Researcher: The target is a DUF4214 domain-containing protein from Massilia: MERIAFADQAVALDIDGVAAQAYRIYRAAFDRTPDLAGLGYWIDRLDHDASLRDIAAGFAGSKEFADLYGSAPGNADIVLRLYHNILHREPDAGGYAYWVGILDNKQATLPYVLAFFSDSPENQDGVAALIGNGIVYTPYGG

The starting nanobody, numbered sequentially like the target, is: QVQLVESGGGLVQPGRSLRLSCAASGYTLSRYGVAWYRQAPGKQRELVASIFTDGFTIYADSVKGRFTISRDNGKNTVYLQMNSLKPEDTAVYYCNVVLLDYWGQGTQVTVSS

Co-folded model of the target and the binder:
Amino acid sequence: MERIAFADQAVALDIDGVAAQAYRIYRAAFDRTPDLAGLGYWIDRLDHDASLRDIAAGFAGSKEFADLYGSAPGNADIVLRLYHNILHREPDAGGYAYWVGILDNKQATLPYVLAFFSDSPENQDGVAALIGNGIVYTPYGG
Amino acid sequence: QVQLVESGGGLVQPGRSLRLSCAASGYTLSRYGVAWYRQAPGKQRELVASIFTDGFTIYADSVKGRFTISRDNGKNTVYLQMNSLKPEDTAVYYCNVVLLDYWGQGTQVTVSS
């Protein structure tokens, strides 16, 4: 059983599925526990018409992202915050230069890089204990 | 401890091909992005190619169309197929696990007539 529905909430039991992806990228992008309604919206998007990269674009274009990263952040600042917020460590000089170069040369988009950090083994391992008993969310649209 | 071992380098004539291998032990490479770098004498190390967990690839402009990065998850190995080699491709080639600070020892590629 992948999902359990209640009157006001649902629980996703598949910690390897799209609800877990939504949880991880939400927490990664905003460096906080996802609220139930916001999480429900993004789970709904992944359930129907969006890829992880699509919802990463949604996070990267949001007001909360701009408040955290600045309205026009430089790629260097973005990379530092991805390491700090998602991996909880400093980049080595090589890693820093690599990702700054990727973004500066437009070899990958910010949404792609956000999705990559979010899906990294480091972040998956760091989040596993938080979602091991299921992921609670408010179903979107009803 | 993770170990990365590059192999497949050598001395070749211009226009020839080589295939480099990056084999890992102590780690499952399929969970990570992998990059190839090269460093020619007197130059800074430069990115050559990357392959990510979803199969997305990035190439330096200087090698686009000539080099192909690939992975074989069953062998825990990443490859760099280098076709139409030129003297300016002469360098030590290194593989690196993206997001981790793990580097191989490097393998020398020399392209000379």

Modeller: All structures and binding outcomes here are computed with a model, not measured.

Researcher: What happens on mutating the binder's aspartate 54 to leucine, in CDR2?

Modeller: The candidate is predicted to bind far worse than the starting design, our reference. Asp54 forms a salt bridge with the target's Arg53, and both touches and hydrogen-bonds to its Tyr112. Leucine can supply neither polar interaction, which may be why the model finds no reliable binding arrangement.

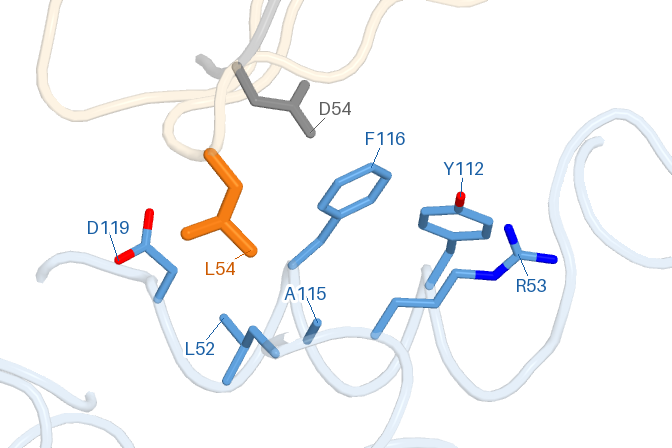
Aspartate 54 to leucine, with the old side chain in gray, the new in orange, and target residues including Arg53 and Tyr112 in blue. Each close-up shows one of several predicted models, with close polar atoms joined by dashes; the discussion ignores those that don't recur across predictions.

Researcher: And phenylalanine 52 to methionine, in the same loop?

Modeller: The modelled interaction gets weaker. Phe52 lies against the target's Trp99, Tyr112 and Phe116. Methionine keeps these contacts, and both it and the binder's Ser50 gain packing against target Tyr98. Even so, a flexible chain seems to suit this aromatic patch less well than a flat, rigid ring.

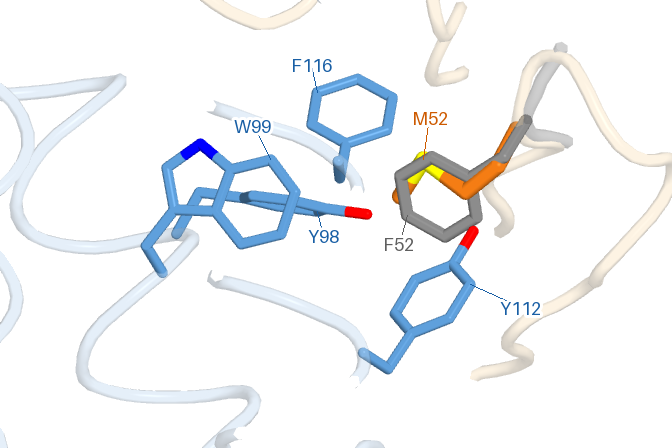
Phenylalanine 52 to methionine, with target Tyr98, Trp99, Tyr112 and Phe116.

Researcher: What about arginine 31 to glutamine, in CDR1?

Modeller: That is expected to reduce affinity sharply. Arg31 rests against the target's Pro121 and forms a salt bridge with its Asp125. Glutamine is shorter and uncharged, so losing the ion pair is a plausible cause, though the resulting complex is too uncertain to inspect.

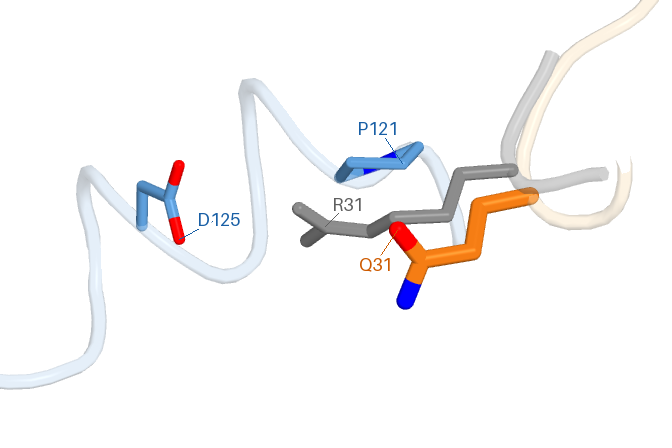
Arginine 31 to glutamine, beside target Pro121 and Asp125.

Researcher: How does glycine 33 to serine fare, also in CDR1?

Modeller: It is far inferior by the score. Gly33 only grazes the target's Phe116, and with serine the binder cannot be placed with confidence. One possibility is that a hydroxyl is poorly accommodated beside this largely nonpolar surface.

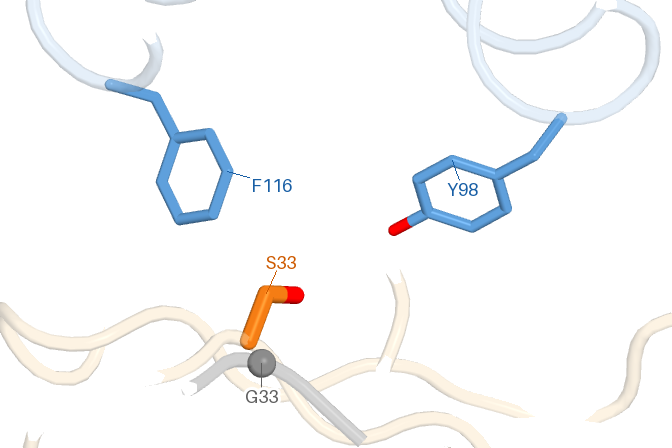
Glycine 33 to serine, near target Tyr98 and Phe116.

Researcher: What does serine 50 to phenylalanine do in CDR2?

Modeller: Predicted binding is much worse. Ser50 hydrogen-bonds to the target's Tyr98. Phenylalanine removes the hydroxyl and adds a bulky ring that may crowd the site, although there is no dependable structure to confirm that.

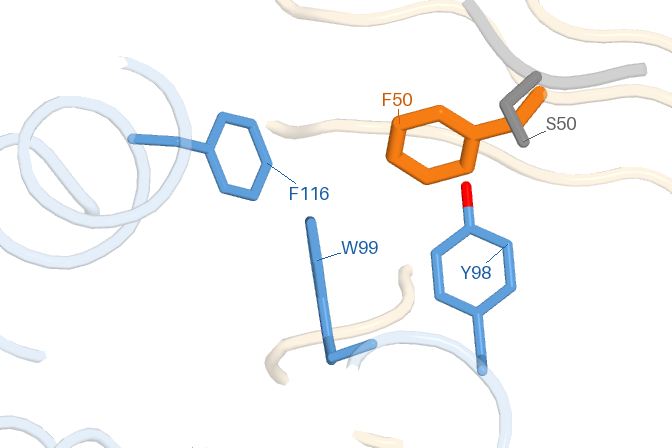
Serine 50 to phenylalanine, with target Tyr98, Trp99 and Phe116.

Researcher: And aspartate 54 to tyrosine?

Modeller: The modelled interaction becomes far weaker, and the binder's placement is uncertain. Tyrosine can form hydrogen bonds, but cannot replace the salt bridge to target Arg53. Together with the leucine result, this suggests that the site favors a small, negatively charged side chain.

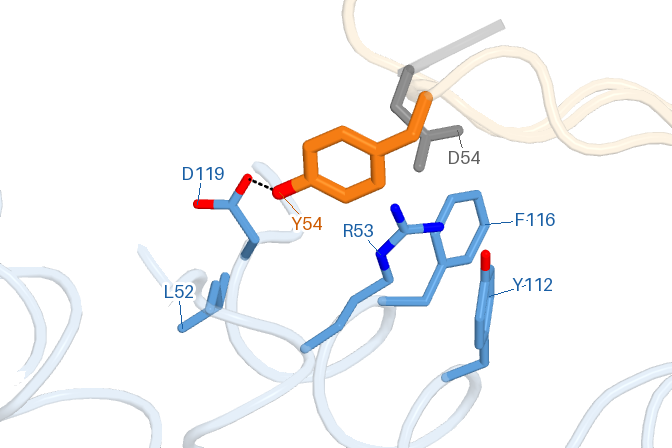
Aspartate 54 to tyrosine, among target residues including Arg53, Tyr112 and Phe116.

Researcher: What comes of phenylalanine 56 to valine, further along CDR2?

Modeller: Affinity is expected to drop steeply. Phe56 sits against the target's Ala108 and Tyr112, while the valine candidate yields no trustworthy complex. A short, branched side chain probably cannot reach across that surface.

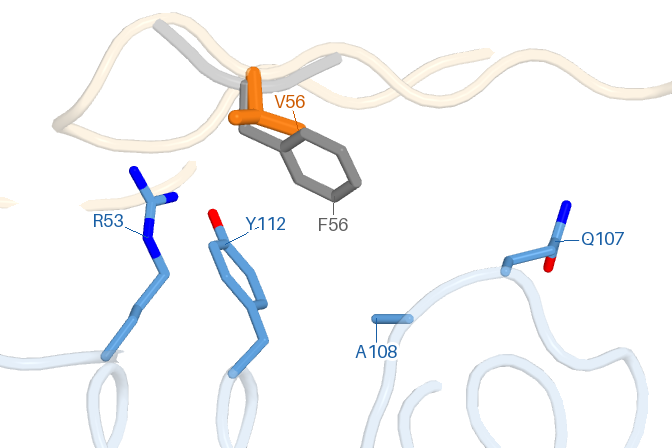
Phenylalanine 56 to valine, with target Arg53, Gln107, Ala108 and Tyr112.

Researcher: In CDR3, what about aspartate 101 to lysine?

Modeller: Predicted binding is about the same, so the reference keeps aspartate. Asp101 touches the target's Asp92, putting like charges close together. Lysine removes that repulsion but also most of the contact. The effects may cancel, or the position may simply matter little.

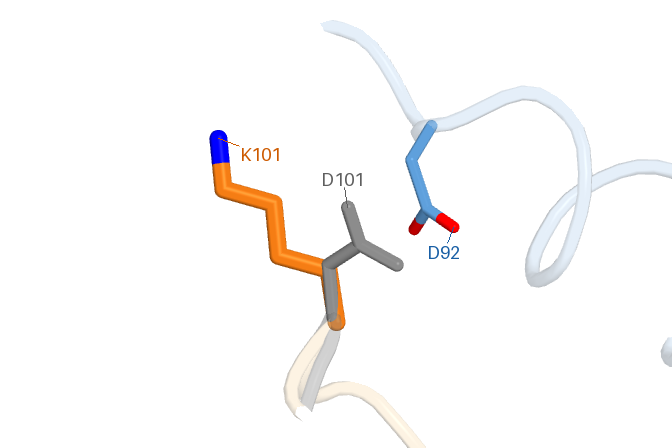
Aspartate 101 to lysine, beside target Asp92.

Researcher: And valine 98 to isoleucine, in that loop?

Modeller: This candidate is predicted to bind better and becomes the reference. Both side chains contact the target's Tyr98, Trp99 and Phe116. With the partners unchanged, the likely explanation is that isoleucine's extra carbon fills the space against those rings more snugly.

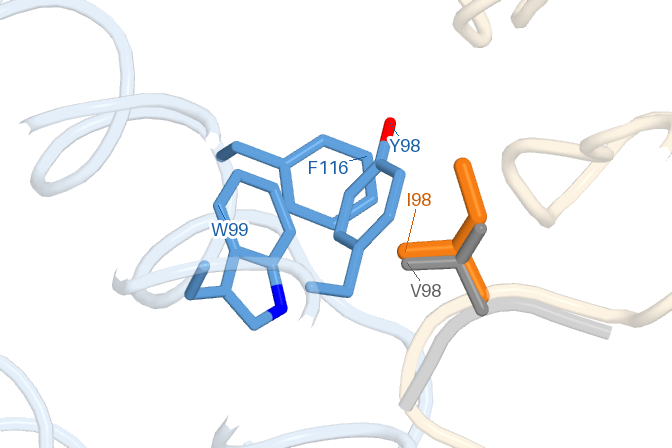
Valine 98 to isoleucine, with target Tyr98, Trp99 and Phe116.

Researcher: With Ile98 in place, what does tyrosine 59 to histidine do in CDR2?

Modeller: It is level with the reference by the score, and Tyr59 stays. Either ring makes only glancing contact with the target's Gln107, so this side chain appears to contribute little.

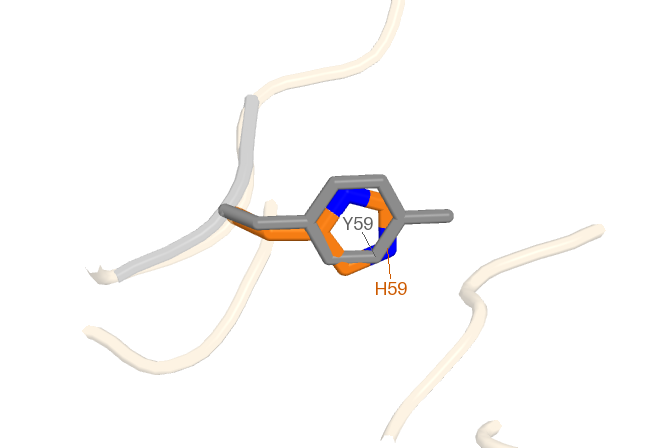
Tyrosine 59 to histidine, with no target residue near enough to be drawn.

Researcher: How about glycine 33 to leucine?

Modeller: The modelled interaction gets stronger, and Leu33 joins Ile98 in the reference. Where glycine hardly reaches the target's Phe116, leucine meets its Tyr98, Trp99 and Phe116. Elsewhere, binder Ser50 gains packing against target Tyr98 and binder Tyr59 gains a backbone hydrogen bond to target Gln107, while binder Ile98 loses contact with Phe116. Given the serine result, there seems to be room here for a suitably shaped nonpolar group.

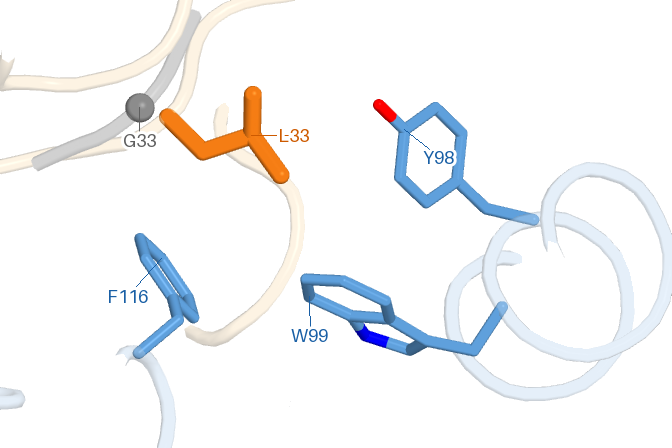
Glycine 33 to leucine, with target Tyr98, Trp99 and Phe116.

Researcher: Next door, what is the effect of tyrosine 32 to glutamate?

Modeller: Expected affinity is essentially unchanged, so tyrosine remains. Tyr32 leans on the target's Pro121, whereas glutamate only brushes it. That ring contact apparently carries little of the interface.

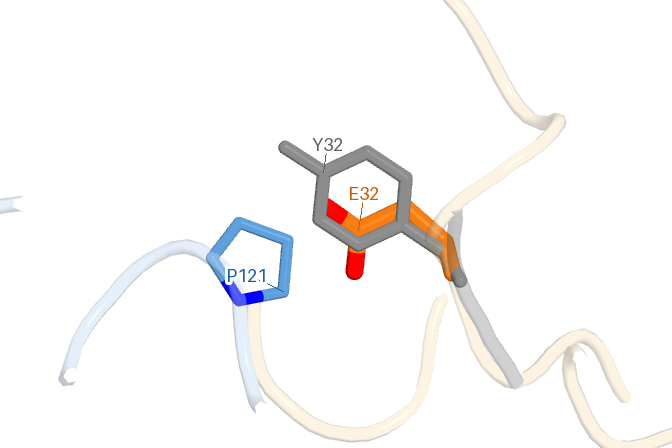
Tyrosine 32 to glutamate, beside target Pro121.

Researcher: And leucine 33 to methionine?

Modeller: It is predicted to bind far worse. Methionine touches the same target residues as leucine, Tyr98, Trp99 and Phe116, so the contacts do not explain the loss. Leucine's branched shape may matter, since being nonpolar does not appear to be enough.

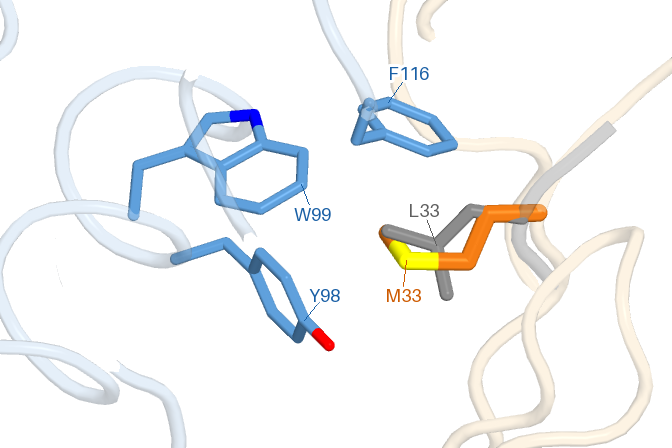
Leucine 33 to methionine, with target Tyr98, Trp99 and Phe116.

Researcher: Back in CDR3, what about isoleucine 98 to histidine?

Modeller: That candidate is inferior by the score. In the current reference, Ile98 contacts the target's Tyr98 and Trp99, and histidine retains only Tyr98. A polar, flat ring probably fits this spot less well than a branched hydrocarbon.

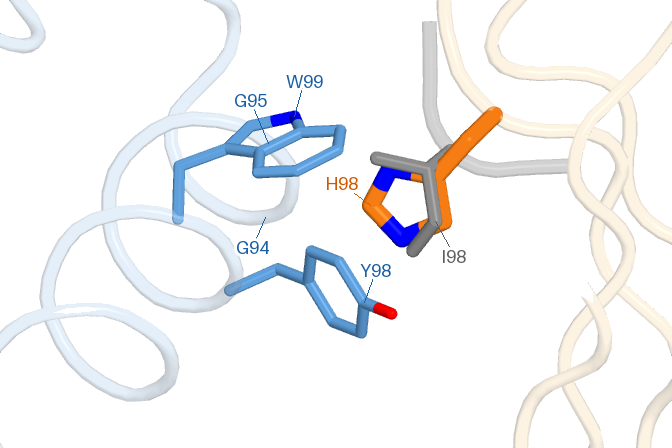
Isoleucine 98 to histidine, near target Gly94, Gly95, Tyr98 and Trp99.

Researcher: What happens with phenylalanine 56 to methionine?

Modeller: The modelled interaction is about as strong as before, and Phe56 is kept. The ring now rests only on the target's Tyr112, as does methionine. Set against the valine result in the starting design, this hints that reach matters more here than aromaticity.

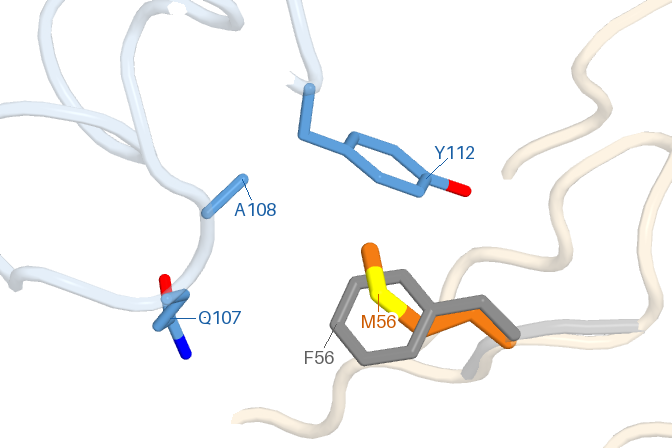
Phenylalanine 56 to methionine, with target Gln107, Ala108 and Tyr112.

Researcher: How does phenylalanine 52 to methionine fare on the present reference?

Modeller: It is again expected to reduce affinity. This time both side chains touch the target's Tyr98, Trp99, Tyr112 and Phe116, so no lost partner accounts for it. The same result in two backgrounds supports a preference for the ring.

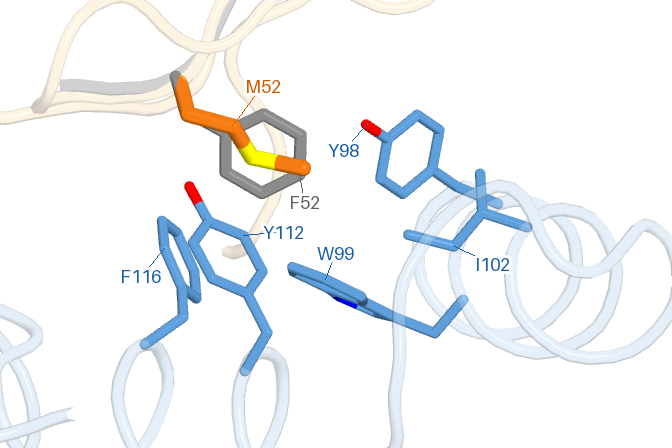
Phenylalanine 52 to methionine, among target Tyr98, Trp99, Ile102, Tyr112 and Phe116.

Researcher: And leucine 99 to glutamate, in CDR3?

Modeller: This is expected to enhance affinity, and it is carried forward. Leu99 contacts the target's Tyr83, Leu87, Phe116 and Phe117, with a backbone hydrogen bond to its Arg89. Glutamate keeps only Phe116, and binder Ile98 also loses contact with target Trp99. These losses do not explain the gain. Attraction to the positive charge of Arg89 is conceivable, but no salt bridge is modelled.

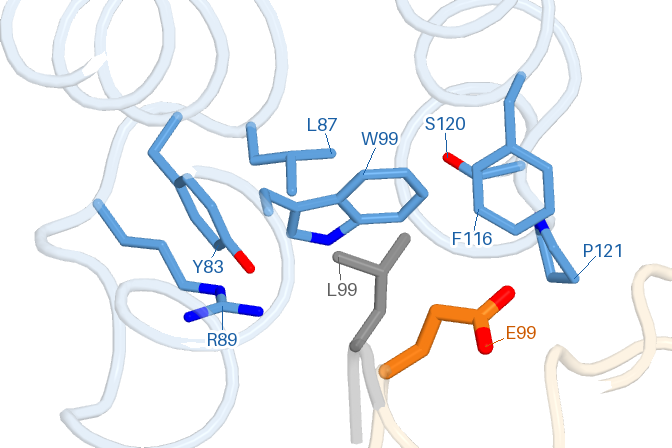
Leucine 99 to glutamate, with target residues including Tyr83, Leu87, Arg89 and Phe116.

Researcher: Which design comes out best overall?

Modeller: The one combining valine 98 to isoleucine, glycine 33 to leucine and leucine 99 to glutamate. It is predicted to bind far better than the starting nanobody, with a confidently modelled interface.

Its sequence is: QVQLVESGGGLVQPGRSLRLSCAASGYTLSRYLVAWYRQAPGKQRELVASIFTDGFTIYADSVKGRFTISRDNGKNTVYLQMNSLKPEDTAVYYCNVIELDYWGQGTQVTVSS

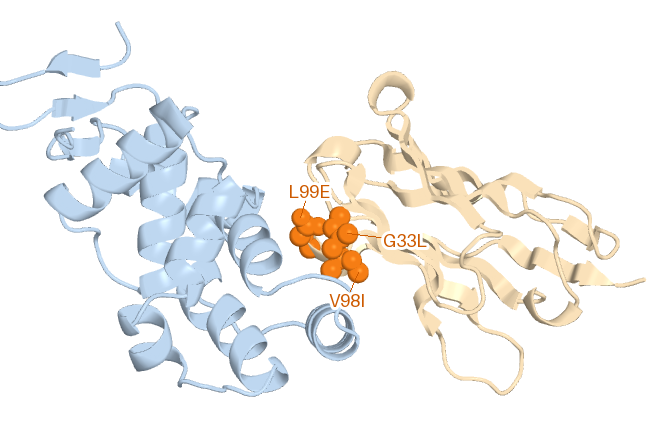
The whole final complex, with the target in pale blue, the binder in pale orange, and side chains that differ from the start as orange spheres.

Researcher: So what does this target want from a binder?

Modeller: The predictions favor well-fitted nonpolar side chains against the target's aromatic patch of Tyr98, Trp99, Tyr112 and Phe116. On the binder, that means leucine at 33, a phenylalanine ring at 52, isoleucine at 98, and something with the reach of phenylalanine or methionine at 56.

Around that core, they favor binder Asp54 for its bonds to target Arg53 and Tyr112, and binder Ser50 for its hydrogen bond to target Tyr98. Arginine is preferred to glutamine at binder position 31, although its salt bridge is absent from the final model. Glutamate is preferred to leucine at 99 for reasons that remain unclear, while positions 32, 59 and 101 each tolerate the one mutation tried.

The predictions argue against removing the charge at binder positions 31 or 54, adding a bulky ring at 50, shortening 56 to valine, or placing polar serine at 33 or histidine at 98. They also disfavor methionine at 33 and 52, where side-chain shape seems to matter even when every contact is kept.